# Mutations in an antibody Fv designed against dynein light chain

The target is a dynein light chain from leotiomyceta.

Target sequence: MSNAPVSETRLKQIATDACDHALQNAESYVHSSTEKWNNEIIQAILKALISETTVPPHNQPNYKYAVNSTIIQHTPTVSRPADSADSSPSDESSGPRGGRRGMHSASGAFWNNEKDGMWSFKYEAGEKKGLDVVISVMWISIA

Starting Fv: VH: EVKLQESGPSLVKPSQTLSLTCSVTGDSIDDDGPSWIRQFPGNRLEYMGFVYLGGTSYYNPSLKSRISITRDTSKNQYYLDLNSVTTEDTAVYYCANRPGDYWGQGTTVTVSS VL: DIELTQSPATLSVTPGNSVSISCRASQSLSFGEYFDLIFWYQQKSHESPRLLIKYGDMSASGIPSRFSGSGSGTDFTLSINSVETEDLAVYFCQQSLLYPSTFGGGTKLEIK

In silico complex, binder last:
């Protein structure tokens, strides 16, 4: 937080806006679209960070960035055990909702702890679309 | 949500110093302060400068030694001083966050004898 | 400084029709061959500017889809499809590639 290139509040805005924009026309998780969505999310985040951290006297960014975006499809909630009678159509297939699995992710780097860092964010506004997006941003100071 | 508001005198005499305040409320803008931007009669916009997180400032070279931008982080306020004004400094003065998604309402300053 | 030239200076349009506003930069606004550091603003009478388009082609939050940006390098366009009466405003482009950041001279959109 204290060594981030912009405030944490601004990082959250940037990531949320990127996801909202990339997913604005998506109604549901479509696996074949995920590469396009991820590319758009990553580019929007990079554009914002680069433009907001390129200041005088340097007309170049003060940081190198790496951005990872992971789109997670929600799984259906099963009202009874999956391997019992699952082959039959079930009137217990409830309306649209997704189950979620726990997830842990970690990253490490050999860098300058005072100037370099990482921030992670989970975009949850895709609930109606049956997906979440997990964003990780790394910055490495070059000035 | 960030909210910015400019304040200060609406009339300044030539050769005096124009002093304006930008008050920021809502989320803190802790890294860099807002930019000062002015709009002349006829709609032309001019970027004036801002203050860095560490307290040093960037100034548009066109305003060079006439401009000073400072801050009081305890009040979340940012100050613009423009020295030796002339009628050509008559404008609406805005503060805006550096990305440009939040602007104050602007304050009209007339420089007239 | 990077000079931005907008054209036309004034547009007059009937609601429902579409318009395009041009912004030409004195040098390329491309950063690293990835994107362009140009922004579009709307300013209604007696209001402050409102961000419409960032990075040349990305809509700002809450902006109607009839506004879109395009172009690359030195030539950029703001398009307004199916203009509405509430779109009466002055429109500005801004570059943030090099300091000082600079603005175009504005384009006044009038509604017939």
């Amino acid at each position: 937080m204290s060594n981030a290139p912009v405030s944490e509040t601004r990082l959250k805005q940037i990531a949320t806006d990127a996801c909202d924009h990339a997913l604005q026309n998506a109604e549901s998780y479509v696996h074949s679209s995920t590469e396009k969505w991820n590319n758009e999310i990553i580019q929007a985040i990079l554009k914002a960070l680069i433009s907001e951290t390129t200041v005088p006297p340097h007309n170049q960014p003060n940081y190198k960035y790496a951005v990872n975006s992971t789109i997670i499809q929600h799984t259906p909630t099963v009202s009874r055990p999956a391997d019992s009678a699952d082959s039959s159509p079930s009137d217990e297939s409830s309306g649209p909702r997704g189950g979620r699995r726990g997830m842990h992710s970690a990253s490490g780097a050999f860098w300058n702890n005072e100037k370099d860092g990482m921030w992670s964010f989970k975009y949850e506004a895709g609930e109606k679309k049956g997906l979440d997006v997990v964003i990780s941003v790394m910055w490495i100071s070059i000035a | 949500e960030v909210k910015l508001q400019e304040s200060g005198p609406s009339l300044v005499k030539p050769s005096q110093t124009l002093s304006l305040t930008c008050s920021v409320t809502g989320d803190s803008i802790d890294d860099d302060g807002p930019s000062w931007i002015r709009q002349f009669p006829g709609n032309r916009l001019e970027y004036m400068g801002f203050v860095y997180l560490g307290g040093t400032s960037y100034y548009n070279p066109s305003l060079k030694s006439r401009i000073s931008i400072t801050r009081d982080t305890s009040k979340n306020q940012y100050y613009l001083d423009l020295n030796s004004v002339t009628t050509e400094d008559t404008a609406v003065y805005y503060c805006a966050n550096r990305p440009g998604d939040y602007w104050g309402q602007g304050t009209t300053v007339t420089v007239s004898s | 400084d990077i000079e931005l030239t907008q054209s036309p200076a004034t547009l007059s349009v009937t609601p429902g029709n579409s318009v395009s506003i041009s912004c030409r930069a004195s040098q390329s606004l491309s950063f690293g061959e990835y994107f362009d550091l140009i922004f579009w603003y709307q300013q209604k009478s007696h209001e402050s500017p409102r961000l419409l388009i960032k990075y040349g082609d990305m809509s700002a939050s809450g902006i109607p889809s009839r506004f879109s940006g395009s172009g690359s390098g030195t030539d950029f366009t703001l398009s307004i499809n199916s203009v509405e009466t509430e779109d009466l405003a002055v429109y500005f482009c801004q570059q943030s590639l090099l300091y000082p950041s600079t603005f175009g001279g504005g384009t006044k959109l009038e509604i017939k």

All structures and changes in binding described here come from computation, not from measurement.

## CDR-L3, CDR-L1 and CDR-L2

Step 1 introduces L:p.Tyr99Glu into CDR-L3 and is predicted to bind far worse than the starting design, which remains the parent. (H: and L: mark the antibody chains, each numbered sequentially; residues without a prefix are the target's.) L:Tyr99 lies against Pro56 in a target loop. A carboxylate is plausibly a poor partner for this nonpolar ring, but the mutant cannot be placed reliably on the target, so its contacts are unknown.

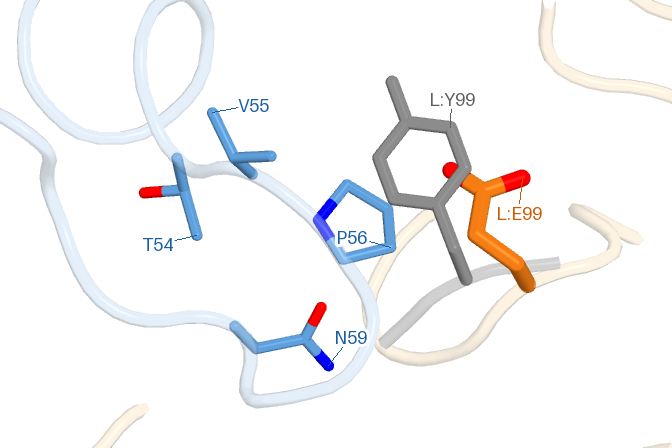
L:p.Tyr99Glu near Val55, Pro56 and Asn59, with the old side chain in gray, the new one in orange and target residues in blue. Dashes in these pictures mark polar contacts in a single prediction; only those that persist from model to model count as bonds in the text.

Step 2, L:p.Phe35Gly in CDR-L1, leaves predicted binding about the same and is not kept. The phenylalanine rests on Lys47 and Ile50 of a target helix, whereas glycine only grazes Gln43 and Lys47. The Fv shifts, losing the salt bridge from H:Asp101 to Arg10 and the hydrogen bond from H:Tyr52 to the Pro56 backbone. New packing, including L:Tyr34 on Leu46 and H:Tyr58 on Val55, may compensate.

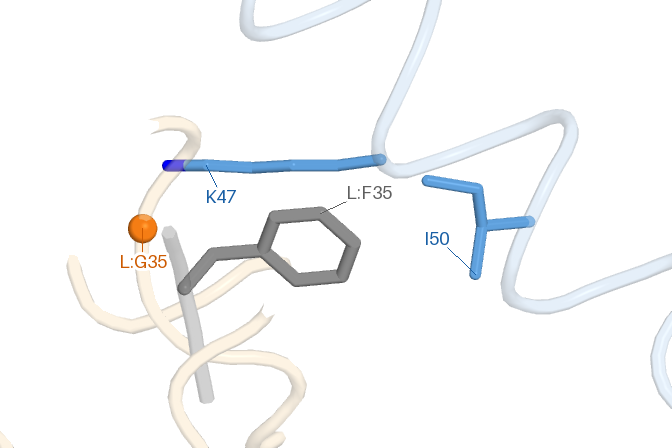
L:p.Phe35Gly beside target Lys47 and Ile50.

With L:p.Ser61Asp in CDR-L2, step 3 is predicted to bind much like the parent, which stays. The serine lightly touches Asp17; the aspartate has no stable target contact, perhaps because like charges repel. As the Fv repositions, the heavy chain gains hydrogen bonds to Gln13, Ser7 and the Pro5 backbone but gives up other contacts, including the Arg10 salt bridge.

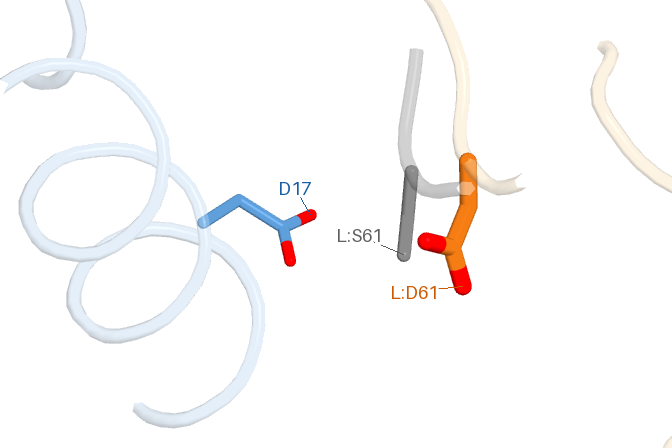
L:p.Ser61Asp beside target Asp17.

## The heavy and light CDRs around Pro56

Step 4 combines H:p.Tyr52Trp + L:p.Tyr34Trp + L:p.Tyr99Thr, with no appreciable change in predicted binding, and the parent is retained. In CDR-H2, H:Trp52 still covers Val55 but lacks the tyrosine's hydrogen bond to the Pro56 backbone. Neither L:Tyr34 nor L:Trp34 engages the target steadily, and L:Thr99 only brushes Pro56. New contacts from L:Phe31 to Asn59 and L:Tyr55 to Ser51 may offset these losses. In this combination, at least, the L:Tyr99 ring is dispensable.

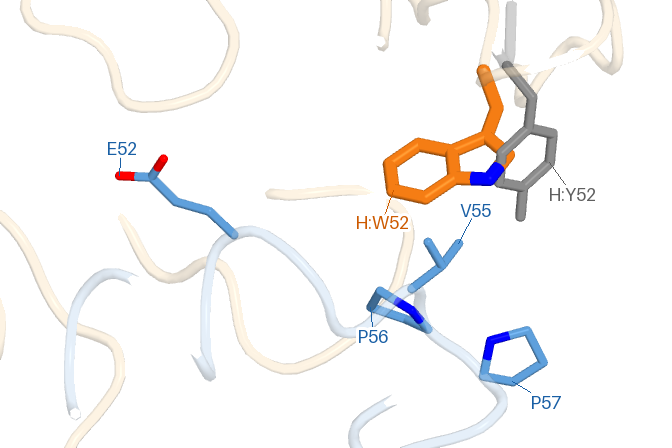
H:p.Tyr52Trp with target Glu52, Val55, Pro56 and Pro57.

The step 5 variant, H:p.Tyr52Val + H:p.Pro99Glu + L:p.Phe35Trp, is predicted to bind far worse and is discarded. In the parent, H:Tyr52 contacts Val55 and Pro56, H:Pro99 in CDR-H3 meets Arg10 and Glu52, and L:Phe35 covers Lys47 and Ile50. No dependable model of the mutant complex emerges. Lost aromatic packing, an acid near Glu52 or the bulky indole could each contribute, but their effects cannot be separated.

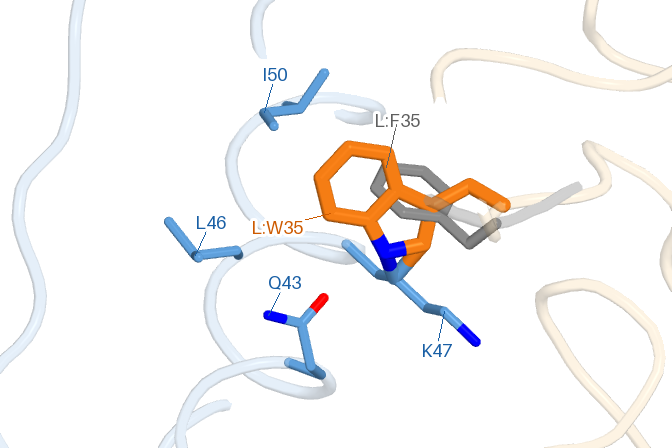
L:p.Phe35Trp with target Gln43, Leu46, Lys47 and Ile50.

Step 6, L:p.Ser101Tyr in CDR-L3, is predicted to bind better and becomes the parent. The serine makes no lasting target contact, while the longer tyrosine just reaches Pro56. The hydrogen bond to the Pro56 backbone also passes from H:Tyr52 to H:Tyr58. With so little direct contact, the ring may act by adjusting its neighbours around the target loop.

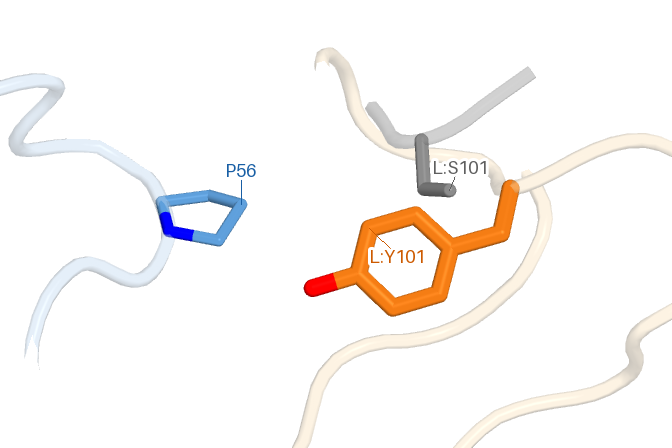
L:p.Ser101Tyr beside target Pro56.

## CDR-L1 and CDR-H3 along the Lys47 helix

Step 7 adds a hydroxyl through L:p.Phe35Tyr; the variant is predicted to bind far worse and is dropped. Tyrosine lies on Lys47 and Ile50 just as phenylalanine does, and L:Leu98 gains packing against Asn59. The contacts do not explain the loss.

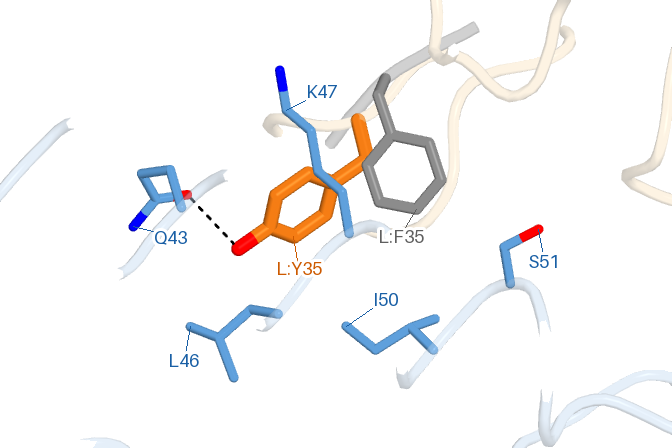
L:p.Phe35Tyr among target Gln43, Leu46, Lys47, Ile50 and Ser51.

In step 8, H:p.Pro99Ala gives a design that is predicted to bind far better and replaces the parent. Proline contacts both Arg10 and Glu52, alanine only Glu52. Elsewhere, H:Tyr52 forms a hydrogen bond to the Pro5 backbone and H:Leu53 settles against Pro5, although H:Tyr58 loses its bond to Pro56 and H:Asp32 approaches the like-charged Glu52. Removing proline's ring may relax CDR-H3 and let the heavy chain fit the target's N-terminal segment more closely.

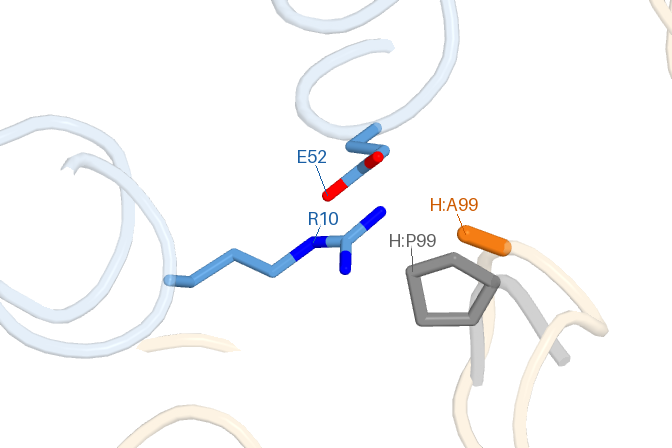
H:p.Pro99Ala with target Arg10 and Glu52.

Step 9, L:p.Phe35Pro, is predicted to bind far worse and is not carried forward. Proline keeps the Lys47 contact but not the one with Ile50. L:Phe31 also leaves Ile50, and L:Tyr34 loses its hydrogen bond and packing with Gln43 while gaining Pro61. Since glycine is tolerated here in an earlier parent, the cost may reflect distortion of CDR-L1 more than the missing aromatic ring.

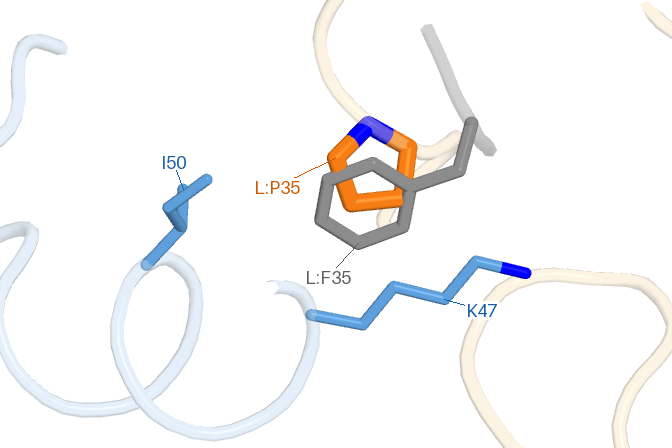
L:p.Phe35Pro beside target Lys47 and Ile50.

## The N-terminal segment and the light-chain flank

Predicted binding is essentially unchanged by H:p.Ile29Val in step 10, and the parent stands. This CDR-H1 isoleucine has no persistent target contact, and valine merely skims Ser7, so removing a methyl group alters little at the interface.

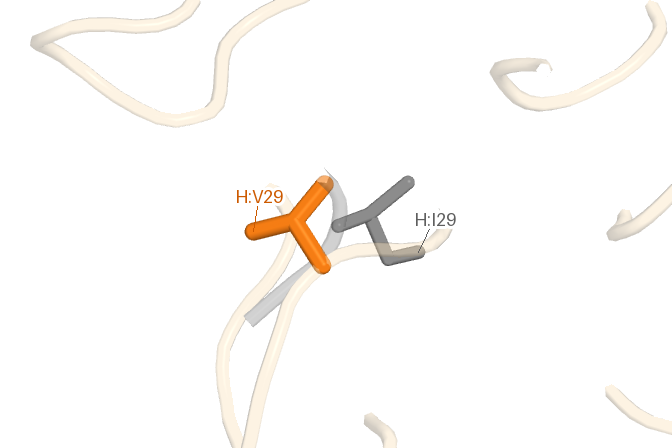
H:p.Ile29Val, with no target residue near enough to be drawn.

Step 11 brings together L:p.Tyr34Ile + L:p.Phe35Met + L:p.Met58Ile, is predicted to bind worse and is set aside. In this parent, L:Tyr34 hydrogen-bonds to Gln43 and lies across Gln43, Lys47 and Ile50; isoleucine hardly reaches Lys47. L:Met35 covers Lys47, Ile50 and Ser51, and L:Ile58 in CDR-L2 preserves the packing on His21 and Ala44. The framework residue L:Lys54 gains a salt bridge to Asp17, but CDR-H2 releases Pro5. Loss of the tyrosine is a plausible cause, though it is not tested alone.

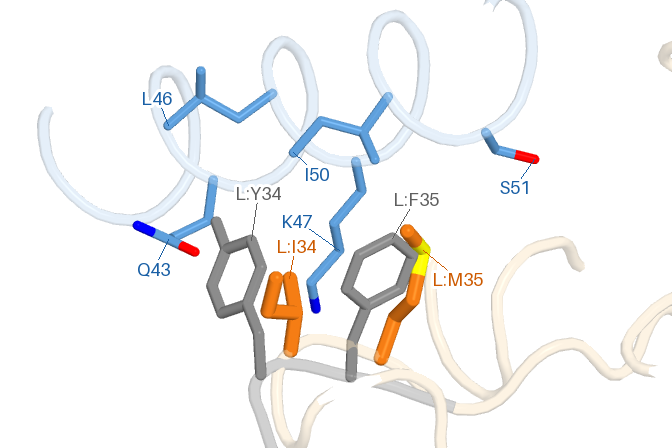
L:p.Tyr34Ile + L:p.Phe35Met with target Gln43, Lys47, Ile50 and Ser51.

Step 12, H:p.Asp31Glu + H:p.Leu53Lys + L:p.Gly32Leu, is predicted to bind better, and all three mutations pass into the parent. Neither acid at H:31 holds a steady target contact. H:Lys53 exchanges the leucine's packing on Pro5 for hydrogen bonds to the Ala4 backbone and Tyr63, a role suited to its long, amine-tipped side chain. In CDR-L1, L:Leu32 supplies nonpolar contact with Pro61 that glycine lacks. H:Asp32 also no longer sits close to Glu52, and H:Tyr58 regains its bond to Pro56. The gain cannot be assigned to any one mutation.

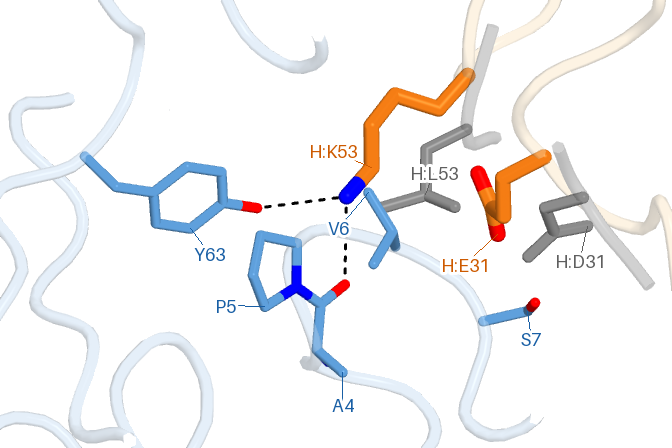
H:p.Asp31Glu + H:p.Leu53Lys with target Ala4, Pro5, Ser7 and Tyr63.

## CDR-L2 against the target helices

The step 13 mutant, L:p.Tyr55Val, is predicted to bind worse, so the tyrosine stays. L:Tyr55 leans on Lys47 and hydrogen-bonds to the Ala48 backbone. Valine retains the packing but has neither the reach nor the hydroxyl for that bond. New contacts elsewhere, such as L:Leu37 with Ser51, apparently do not make up the difference.

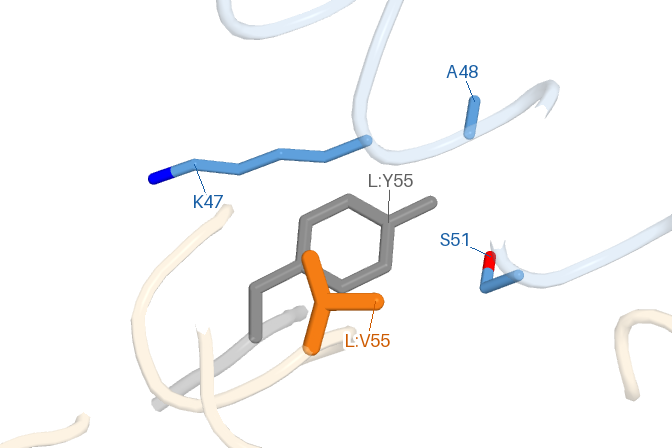
L:p.Tyr55Val with target Lys47, Ala48 and Ser51.

In step 14, H:p.Ile29Val + H:p.Tyr58Val + L:p.Met58Ile is predicted to bind about as well as the parent and is not adopted. Position H:29 remains without stable contact, and L:Ile58 takes over methionine's packing on His21 and Ala44. H:Val58 only grazes Pro56, giving up the tyrosine's packing and hydrogen bond on that loop, while H:Lys53 loses Tyr63. Added packing of L:Tyr55 on Ala48 and Ser51, and of L:Ser61 on Asp17, may balance this.

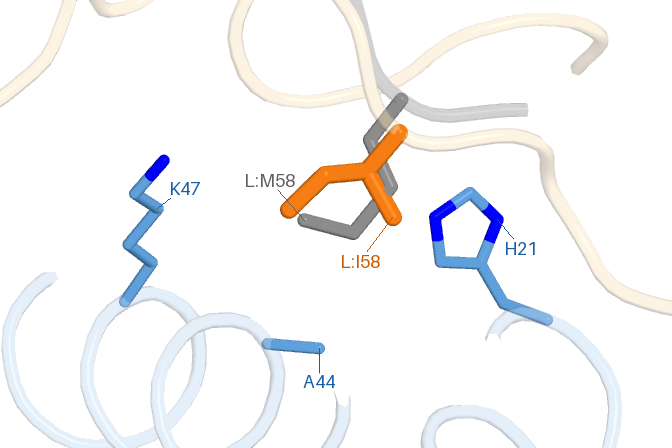
L:p.Met58Ile in step 14, with target His21, Ala44 and Lys47.

Step 15 makes L:p.Met58Ile alone; predicted binding is comparable, and the parent is kept. Both side chains sit against His21 and Ala44, suggesting that this patch accepts either a flexible or a branched nonpolar group. A salt bridge from L:Lys54 to Asp17 and extra packing on Pro56 and Ala48 bring no evident benefit.

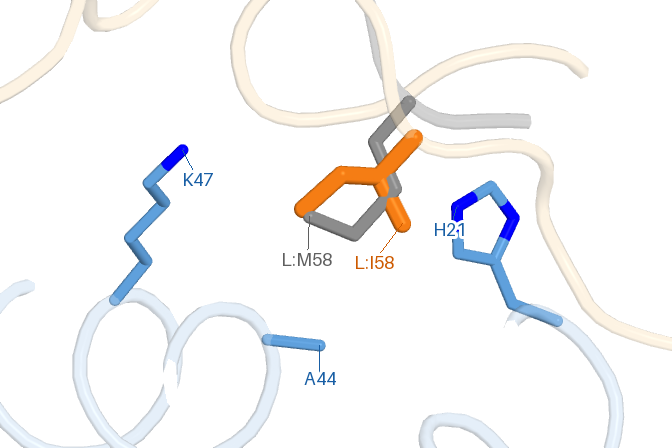
L:p.Met58Ile in step 15, with target His21, Ala44 and Lys47.

## The whole interface

The best design is that of step 12, carrying H:p.Asp31Glu + H:p.Leu53Lys + H:p.Pro99Ala + L:p.Gly32Leu + L:p.Ser101Tyr. It is predicted to bind far better than the starting Fv, and its interface is modelled with confidence.

Final Fv: VH: EVKLQESGPSLVKPSQTLSLTCSVTGDSIDEDGPSWIRQFPGNRLEYMGFVYKGGTSYYNPSLKSRISITRDTSKNQYYLDLNSVTTEDTAVYYCANRAGDYWGQGTTVTVSS VL: DIELTQSPATLSVTPGNSVSISCRASQSLSFLEYFDLIFWYQQKSHESPRLLIKYGDMSASGIPSRFSGSGSGTDFTLSINSVETEDLAVYFCQQSLLYPYTFGGGTKLEIK

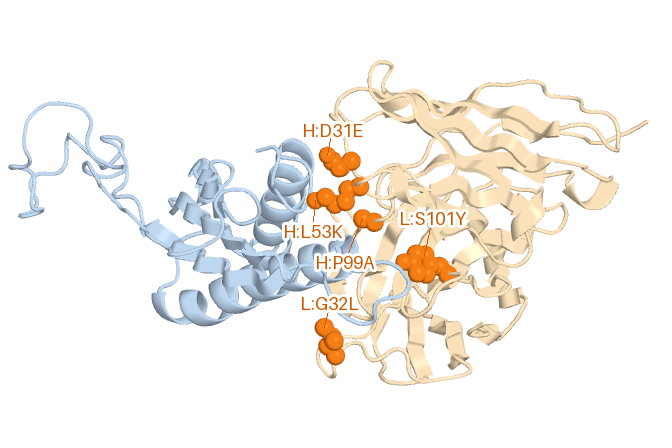
The final complex, with the target in pale blue, the Fv in pale orange and side chains that differ from the start as orange spheres.

The predictions favor aromatic side chains along the target helix from Gln43 to Ser51: L:Phe31, L:Tyr34, L:Phe35 and L:Tyr55, with the tyrosines also providing hydrogen bonds. Methionine or isoleucine serves at L:58. The Val55–Pro56 loop is met by H:Phe50, H:Tyr52, H:Tyr58 and L:Tyr99; some of these can be replaced in combination, and a nearby tyrosine at L:101 helps on its own. In CDR-H3, alanine is strongly preferred to proline at H:99, while H:Arg98, H:Asp101 and H:Tyr102 make polar contacts with Glu52, Arg10 and Gln13, respectively. A long hydrogen-bond donor at H:53 and a nonpolar side chain at L:32 are favored as a set with H:Glu31.

The predictions disfavor glutamate at L:99, valine at L:55, and tyrosine or proline at L:35, as well as the combinations that put an acid at H:99 or isoleucine at L:34. At L:35, even a conservative mutation that preserves the modelled contacts can be costly.